A phenylalanine exposed on a helix stood out at this site, on a face otherwise rich in arginine and lysine. The target was a RelE/StbE-family mRNA interferase toxin from a type II toxin-antitoxin system of Candidatus Methanofastidiosa, and the binder was a 125-residue nanobody. Structures and binding effects alike were a model's plausible estimates, and none was measured.

Target sequence: MYQIDIPSSCKKDIKNADTESKKRLKKVITFLMDDPYNGKPLRYELKGIWSIRVGKYRLTYEIIDNIVRLRSFRLRKKVYDMKY

Starting nanobody, numbered sequentially rather than by an antibody scheme: QVQLQESGGGLVQAGGSLRLSCAASGRTDDIATMGWFRQAPGKEREFVAAITWSGRSTKYVDSVKGRFTISRDNSKNTVYLEMNSLKPEDTAVYYCGALVIDLKRFTRPSLYDYWGQGTQVTVSS

Predicted structure:
Amino acid sequence: MYQIDIPSSCKKDIKNADTESKKRLKKVITFLMDDPYNGKPLRYELKGIWSIRVGKYRLTYEIIDNIVRLRSFRLRKKVYDMKY
Amino acid sequence: QVQLQESGGGLVQAGGSLRLSCAASGRTDDIATMGWFRQAPGKEREFVAAITWSGRSTKYVDSVKGRFTISRDNSKNTVYLEMNSLKPEDTAVYYCGALVIDLKRFTRPSLYDYWGQGTQVTVSS
Repeated sequence: MYQIDIPSSCKKDIKNADTESKKRLKKVITFLMDDPYNGKPLRYELKGIWSIRVGKYRLTYEIIDNIVRLRSFRLRKKVYDMKY
Repeated sequence: QVQLQESGGGLVQAGGSLRLSCAASGRTDDIATMGWFRQAPGKEREFVAAITWSGRSTKYVDSVKGRFTISRDNSKNTVYLEMNSLKPEDTAVYYCGALVIDLKRFTRPSLYDYWGQGTQVTVSS
């Protein structure tokens, strides 16, 4: 079971999100604690960073040993690449 | 907000076929995956089939593999479930669900935010 680390910058992102999106994120965090490889790995300059779409938001995070460190929780661009 | 409307349910004899439809409207850009679930009386809602919004991935519960086919109409925001070789055990209310989280796991009904009203499928022996 992975540990979740939420730095202050990401806490601000979460605080700024609407109630419904926060509820969805809570569900996502539960799945990340079980298996953080459920997300999509990013490429190139962002190699080592993972992404999950959460409604109109995108969560990014890193996996460091037994720790899932959240990076950002921000609105998705209108055009996005959906995989899986 | 996403709205889902199922259609195509009905009464059919064992061995027969039905095609279910699920039309999505509203904020359909938020959809990551569409799923079909079913619930028989006294049982919990169970996963049947799902398709990613891109149409590139599908998944089926083992009991329907080879008999059911899920597909998507790119132009109509509509997902279909073709049900062939139907058995009395397939009798249930079938629900369409929309998932707005793009997890690799999409078989759990608790992850789905939006549901249709359900359509009854009854398979007589």

That phenylalanine, the target's Phe31, lay in a helical patch with Arg24, Lys27 and Val28, beside a strand running from Ile52 to Val54. The nanobody's CDR3 spanned helix and strand, while CDR1 met the target's Arg53, Gly55 and Arg76. The starting design served as the first running best.

## Variant 1: V100L

Val100, in CDR3, rested against the target's Arg24 and Gly55 and shared a main-chain hydrogen bond with the glycine. With leucine there, the binder's hold was predicted to tighten, and V100L was carried forward. Leu100 kept the same partners, although binder Ile101 lost touch with target Val54, and binder Tyr114 with target Arg24. The longer side chain may have fitted better along the arginine's aliphatic stem.

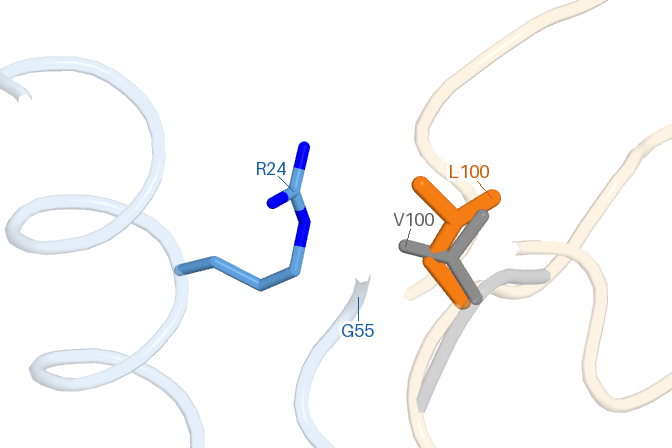
V100L beside target Arg24 and Gly55, with the old side chain gray, the new one orange and target residues blue. Throughout, dashed lines are the polar contacts of just the one model drawn; the text follows the consensus of the predictions, so the two can differ.

## Variant 2: R105E

In the running best, CDR3's Arg105 only grazed the target's Asn38. The charge reversal was computed to be favorable and was kept. Glu105 lay against target Phe31 and hydrogen-bonded through its backbone to Asn38. Elsewhere, binder Asp113 gained a salt bridge to target Lys27, while binder Asp102 lost one to Lys40. An acid probably suited this basic target better than another positive charge.

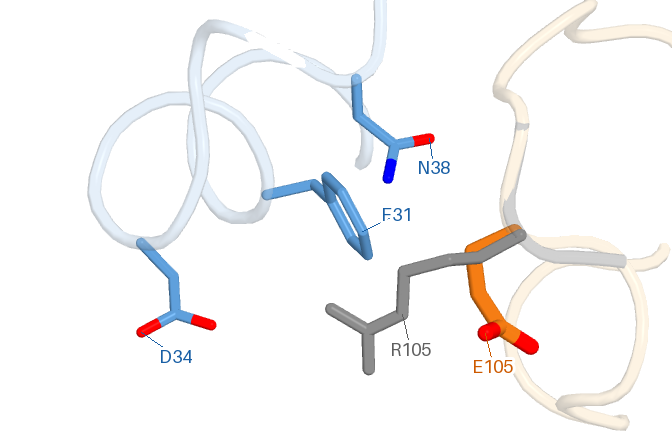
R105E with target Phe31, Asp34 and Asn38.

## Variant 3: K104R

Lys104 of CDR3 hydrogen-bonded to the backbone of target Tyr37 and held Asn38 through packing and main-chain bonds. Predicted affinity with arginine was similar, so the running best stood. Arg104 lost the Tyr37 bond but kept the Asn38 contacts, suggesting that these mattered more than the tip of the side chain.

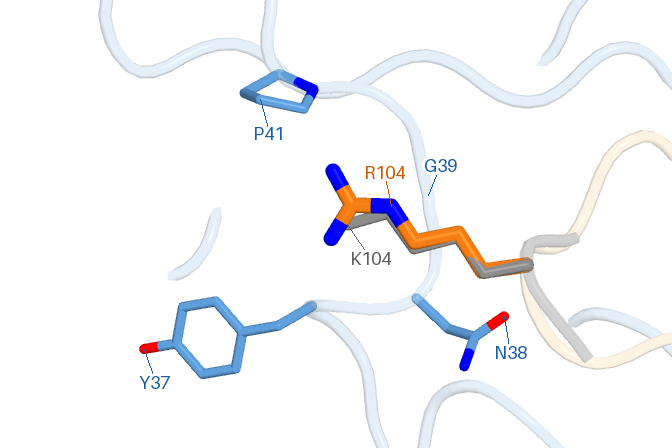
K104R with target Tyr37, Asn38, Gly39 and Pro41.

## Variant 4: R27V and I101P

CDR1's Arg27 sat near the like charge of target Lys56, and CDR3's Ile101 nestled against target Arg24 and Val28. With both substitutions present, the predicted grip loosened sharply, and they were dropped. The model could not place the nanobody reliably. Proline may have distorted the loop and removed hydrophobic packing, but its effect could not be separated from that of R27V.

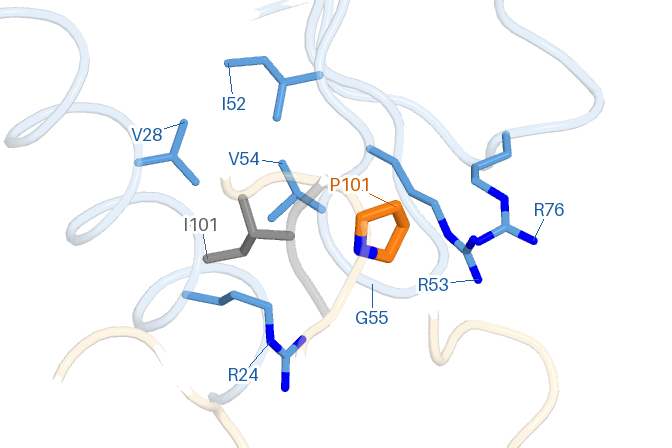
I101P overlaid on the earlier design's pose, with target Arg24, Val28 and Ile52 through Gly55.

## Variant 5: L100V and E105Y

The binder's Leu100 touched target Arg24 and Gly55, and its Glu105 touched Phe31 and Asn38. The pair proved strongly unfavorable in the prediction and was discarded. Val100 kept leucine's partners, and Tyr105 met Phe31 and hydrogen-bonded to target Asp34 and Asn38. However, neighboring Lys104 lost its bonds to the target backbone at Tyr37 and Asn38. Undoing V100L probably cost something, and the bulky tyrosine may also have shifted the loop.

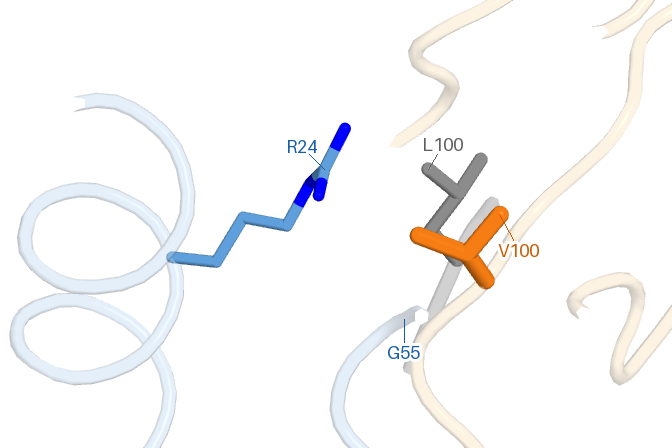
L100V with target Arg24 and Gly55.

## Variant 6: D29S

Asp29, in CDR1, reached the target's Arg53 through its backbone. The serine variant had much the same computed affinity and did not replace the running best. Ser29 made the same bond, so the carboxylate appeared dispensable.

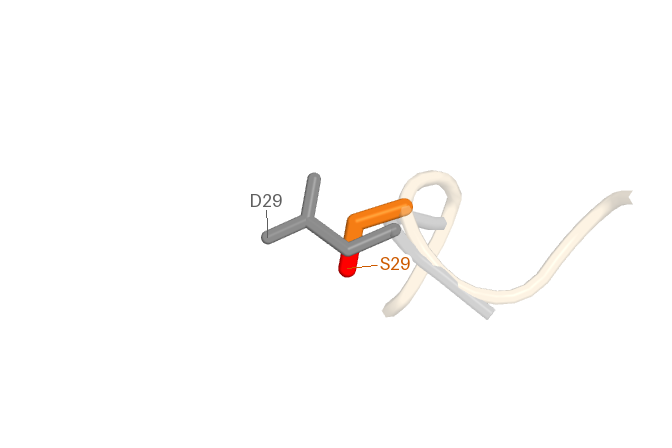
D29S, with no target residue near enough to draw.

## Variant 7: D29N and D102L

Besides changing the binder's Asp29, this variant replaced CDR3's Asp102, which lay against target Ile52 and Arg53 and bonded to the Arg53 backbone through both main chain and side chain. The modelled hold weakened greatly, and neither substitution was kept. No trustworthy pose emerged. Since position 29 had tolerated serine, suspicion fell on leucine, whose side chain cannot hydrogen-bond, although it was not tested alone.

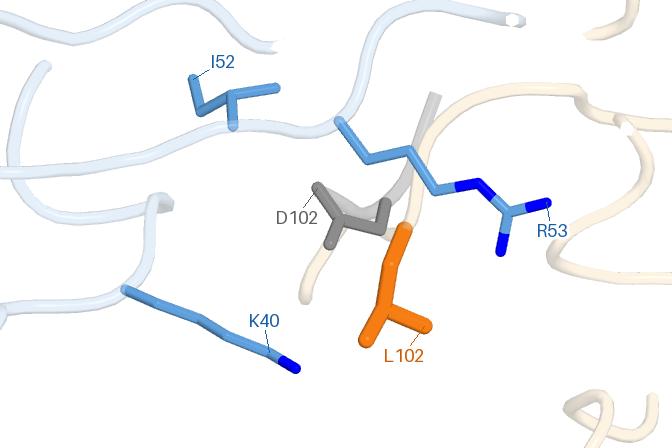
D102L superimposed on the earlier design's pose, with target Lys40, Ile52 and Arg53.

## Variant 8: I101W

The binder's Ile101 sat against target Arg24 and Val28. Tryptophan was predicted to be highly unfavorable and was rejected. The complex could not be modelled with confidence, plausibly because the indole was too large for the space between the target's helix and strand.

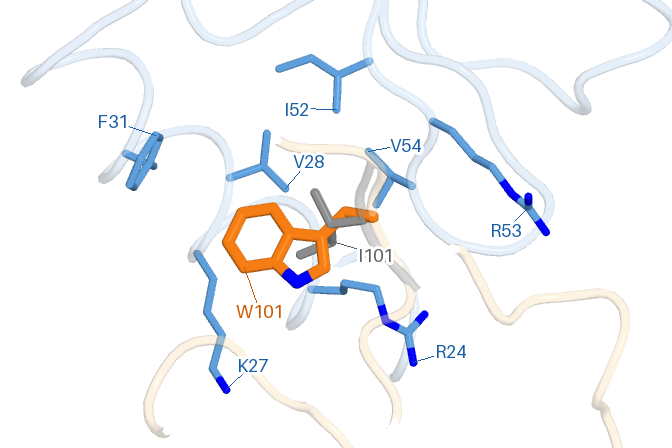
I101W amid target Arg24, Lys27, Val28, Phe31 and Ile52 through Val54.

## Variant 9: Y112K

Tyr112, in CDR3, only brushed the target's Lys27. With lysine, predicted affinity fell far below that of the running best, which stayed in place. No dependable binding arrangement was found. So faint a contact did not explain the loss, but the ring may have supported the fold of CDR3.

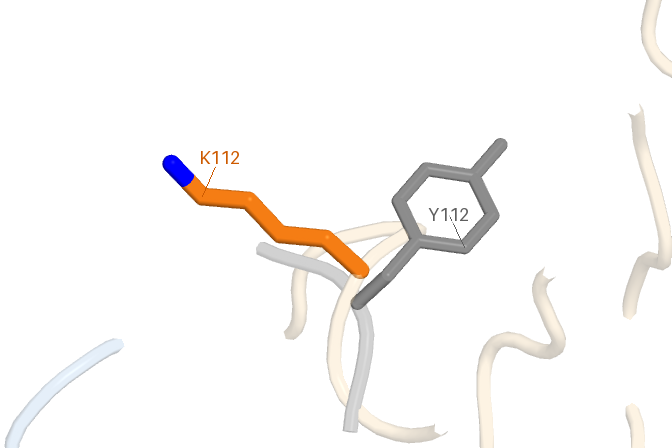
Y112K set onto the earlier design's pose, with no target residue within drawing range.

## Variant 10: L103V

CDR3's Leu103 fitted among the target's Phe31, Asn38 and Ile52. Shortening it to valine loosened the predicted hold, so leucine stayed. Val103 still met Phe31 and Ile52 but no longer reached Asn38, while binder Asp102 regained its salt bridge to target Lys40. The smaller side chain presumably underfilled the site.

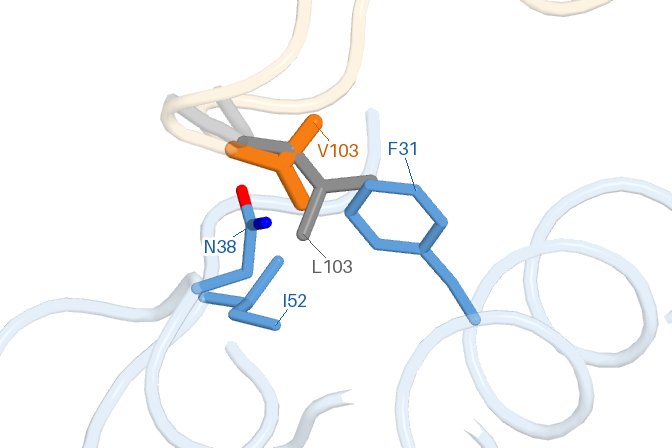
L103V with target Phe31, Asn38 and Ile52.

## Variant 11: T33V and R108L

Thr33, in CDR1, had no persistent target contact, and Arg108, in CDR3, only skimmed target Phe31. Together the substitutions were computed to be favorable, and both entered the running best. Leu108 settled against Phe31, while Val33 remained without a steady partner. Trading a positive charge for hydrophobic cover on the ring was a plausible explanation, though an indirect contribution from Val33 could not be excluded.

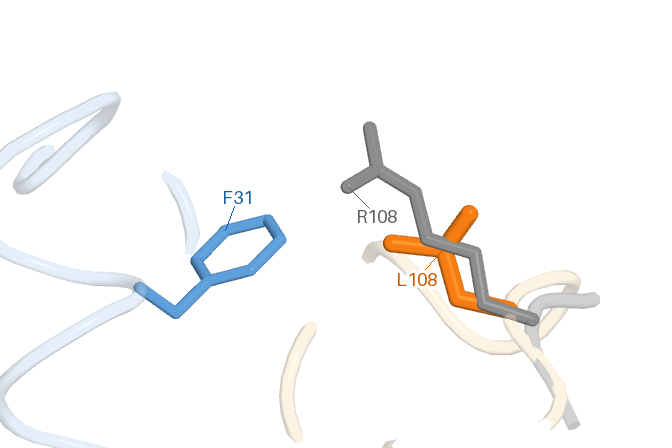
R108L with target Phe31.

## Variant 12: D113S

Asp113 of CDR3 lay against the target's Arg24 and formed a salt bridge with it. The serine variant had lower predicted affinity and was set aside. Ser113 hydrogen-bonded to Arg24, as binder Tyr114 now did too, but these neutral bonds apparently could not replace the charge pair.

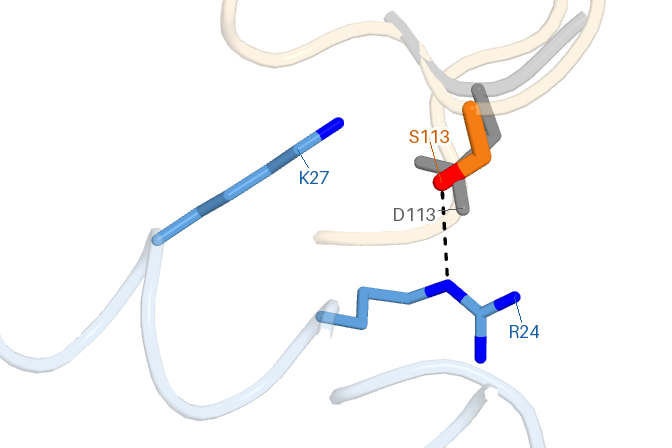
D113S with target Arg24 and Lys27.

## Variant 13: D102S and S110A

In CDR3, Asp102 gripped the target's Arg53, and Ser110 bonded through its backbone to target Lys27. With both replaced, the hold was expected to slacken, and the variant was not kept. Ser102 and Ala110 preserved those contacts, and binder Asp29 gained a backbone bond to target Arg76. The contacts therefore did not explain the decline, which might have reflected the lost charge or the lost hydroxyl at 110.

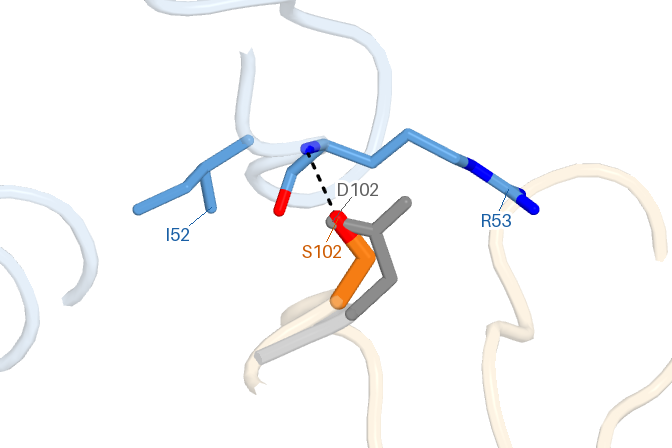
D102S with target Ile52 and Arg53.

## Variant 14: E105N

The binder's Glu105 leaned on target Phe31 and made a backbone bond to Asn38. Asparagine was unfavorable in the model, so glutamate remained. Asn105 made the same contacts, which suggested that glutamate's advantage lay in its negative charge or greater length.

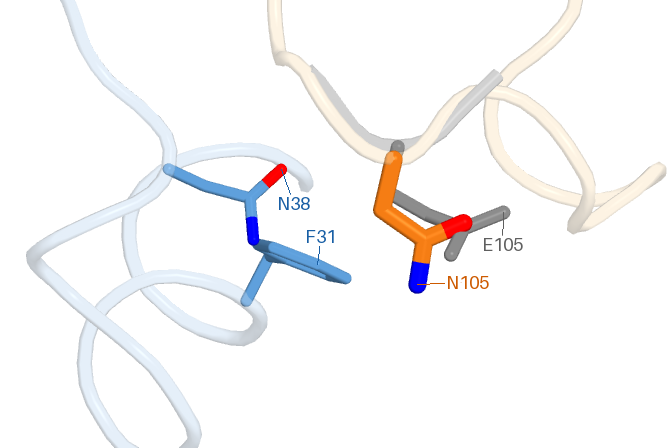
E105N with target Phe31 and Asn38.

## Variant 15: D30N

CDR1's Asp30 touched target Gly55 and Lys56, bonded through its backbone to Arg53 and formed a salt bridge with Arg76. Predicted affinity with asparagine was about level, and the running best was unchanged. Asn30 lost the Arg53 bond but kept the packing and hydrogen-bonded to Arg76. A neutral polar partner seemed sufficient for this loop arginine.

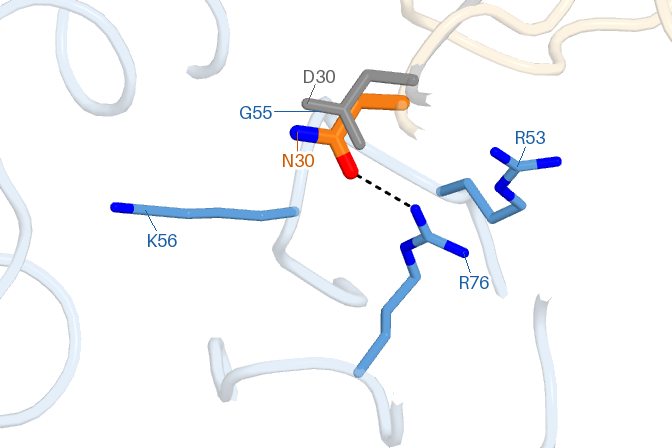
D30N with target Arg53, Gly55, Lys56 and Arg76.

## Variant 16: L100V and E105R

These substitutions restored the starting residues where binder Leu100 met target Arg24 and Gly55, and Glu105 met Phe31 and Asn38. The predicted hold loosened markedly, and the reversions were dropped. Val100 kept its partners, while Arg105 left Phe31 and formed a salt bridge with target Asp34. Binder Ile101 traded target Arg24 for Val54, and binder Tyr114 bonded to Arg24. The result agreed with variants 1 and 2, and the new salt bridge evidently did not compensate.

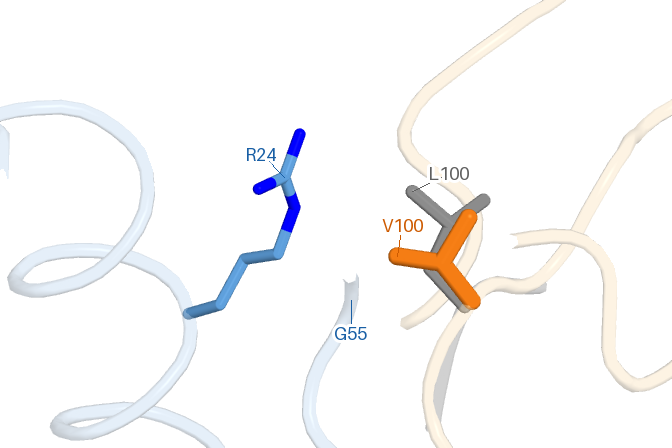
L100V beside target Arg24 and Gly55.

## Variant 17: R27E and D102T

The binder's Arg27 had only a glancing contact with target Lys56, whereas its Asp102 was bonded to the Arg53 backbone. The combination was computed to be very unfavorable and was discarded. Its placement on the target was uncertain. A branched threonine might have disturbed the pairing with the strand, but R27E could also have been responsible.

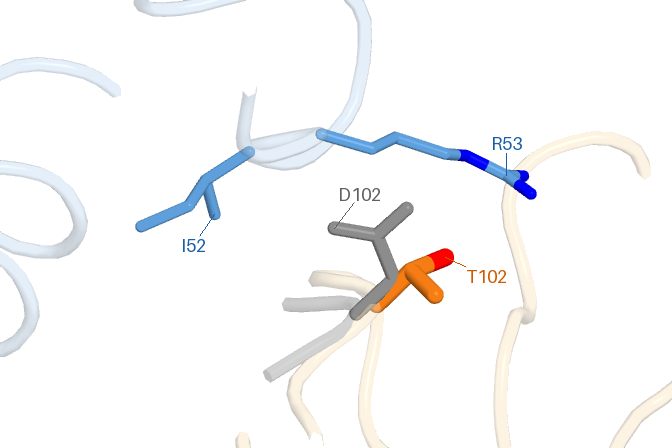
D102T overlaid on the earlier design's pose, with target Ile52 and Arg53.

## Variant 18: Y112S

The binder's Tyr112 lay just within reach of target Lys27. With serine, modelled affinity was far lower, and tyrosine was retained. Ser112 had no steady target contact. Binder Glu105 slid from target Phe31 to Asn38, Asp113 lost its packing against target Arg24, and binder Ala32 came against target Arg53. These scattered shifts fitted the idea that tyrosine braced the loop.

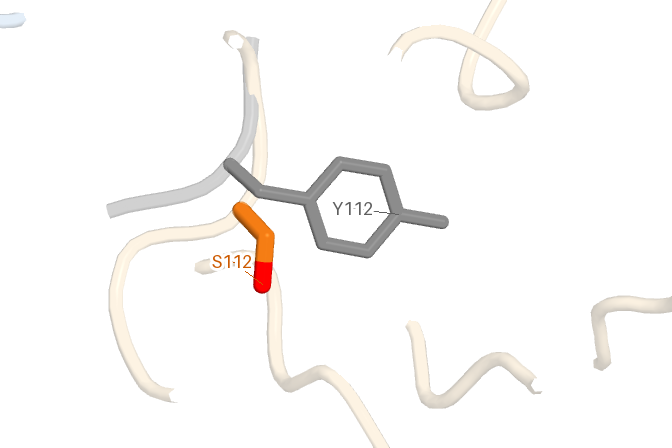
Y112S, with no target residue close enough to show.

## Variant 19: L111T

Leu111, in CDR3, made only light contact with target Lys27 and Phe31. With threonine there, the predicted hold was much weaker, and the substitution was rejected. The model settled on no reliable pose. The light contacts hardly accounted for this, so leucine may have helped organize the hydrophobic side of the loop.

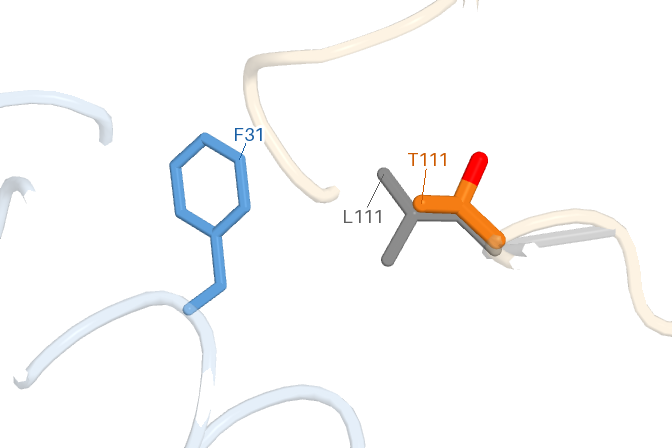
L111T placed on the earlier design's pose, with target Phe31.

## What the predictions favored

The overall best was variant 11, carrying T33V, V100L, R105E and R108L. It was predicted to bind far better than the start, with a confidently modelled interface.

Final sequence: QVQLQESGGGLVQAGGSLRLSCAASGRTDDIAVMGWFRQAPGKEREFVAAITWSGRSTKYVDSVKGRFTISRDNSKNTVYLEMNSLKPEDTAVYYCGALLIDLKEFTLPSLYDYWGQGTQVTVSS

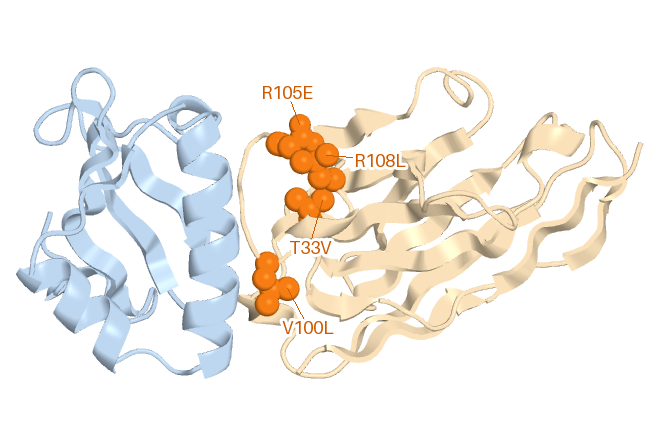
The final complex, with the target pale blue, the binder pale orange and side chains that differ from the start as orange spheres.

The predictions favored a CDR3 with medium-sized aliphatic side chains: Leu100 against target Arg24 and Gly55, Ile101 against Arg24 and Val28, and Leu103 among Phe31, Asn38 and Ile52. Leu108 added cover on Phe31, although it was only tested alongside Val33. Acids were preferred at binder position 105, beside Phe31, and at 113, opposite Arg24.

Main-chain bonds from binder positions 100, 102 and 104 tied the loop to target Gly55, Arg53 and Asn38, while CDR1 also held Arg53 through its backbone. Asp102 looked worth keeping, since every variant replacing it fared worse, though always with a second substitution. There was latitude for serine at 29, asparagine at 30 and arginine at 104.

The predictions argued against tryptophan at 101, valine at 100 or 103, arginine or asparagine at 105, and serine at 113. They also argued against polar replacements for Leu111 and Tyr112, which scarcely touched the target but probably held CDR3 in shape.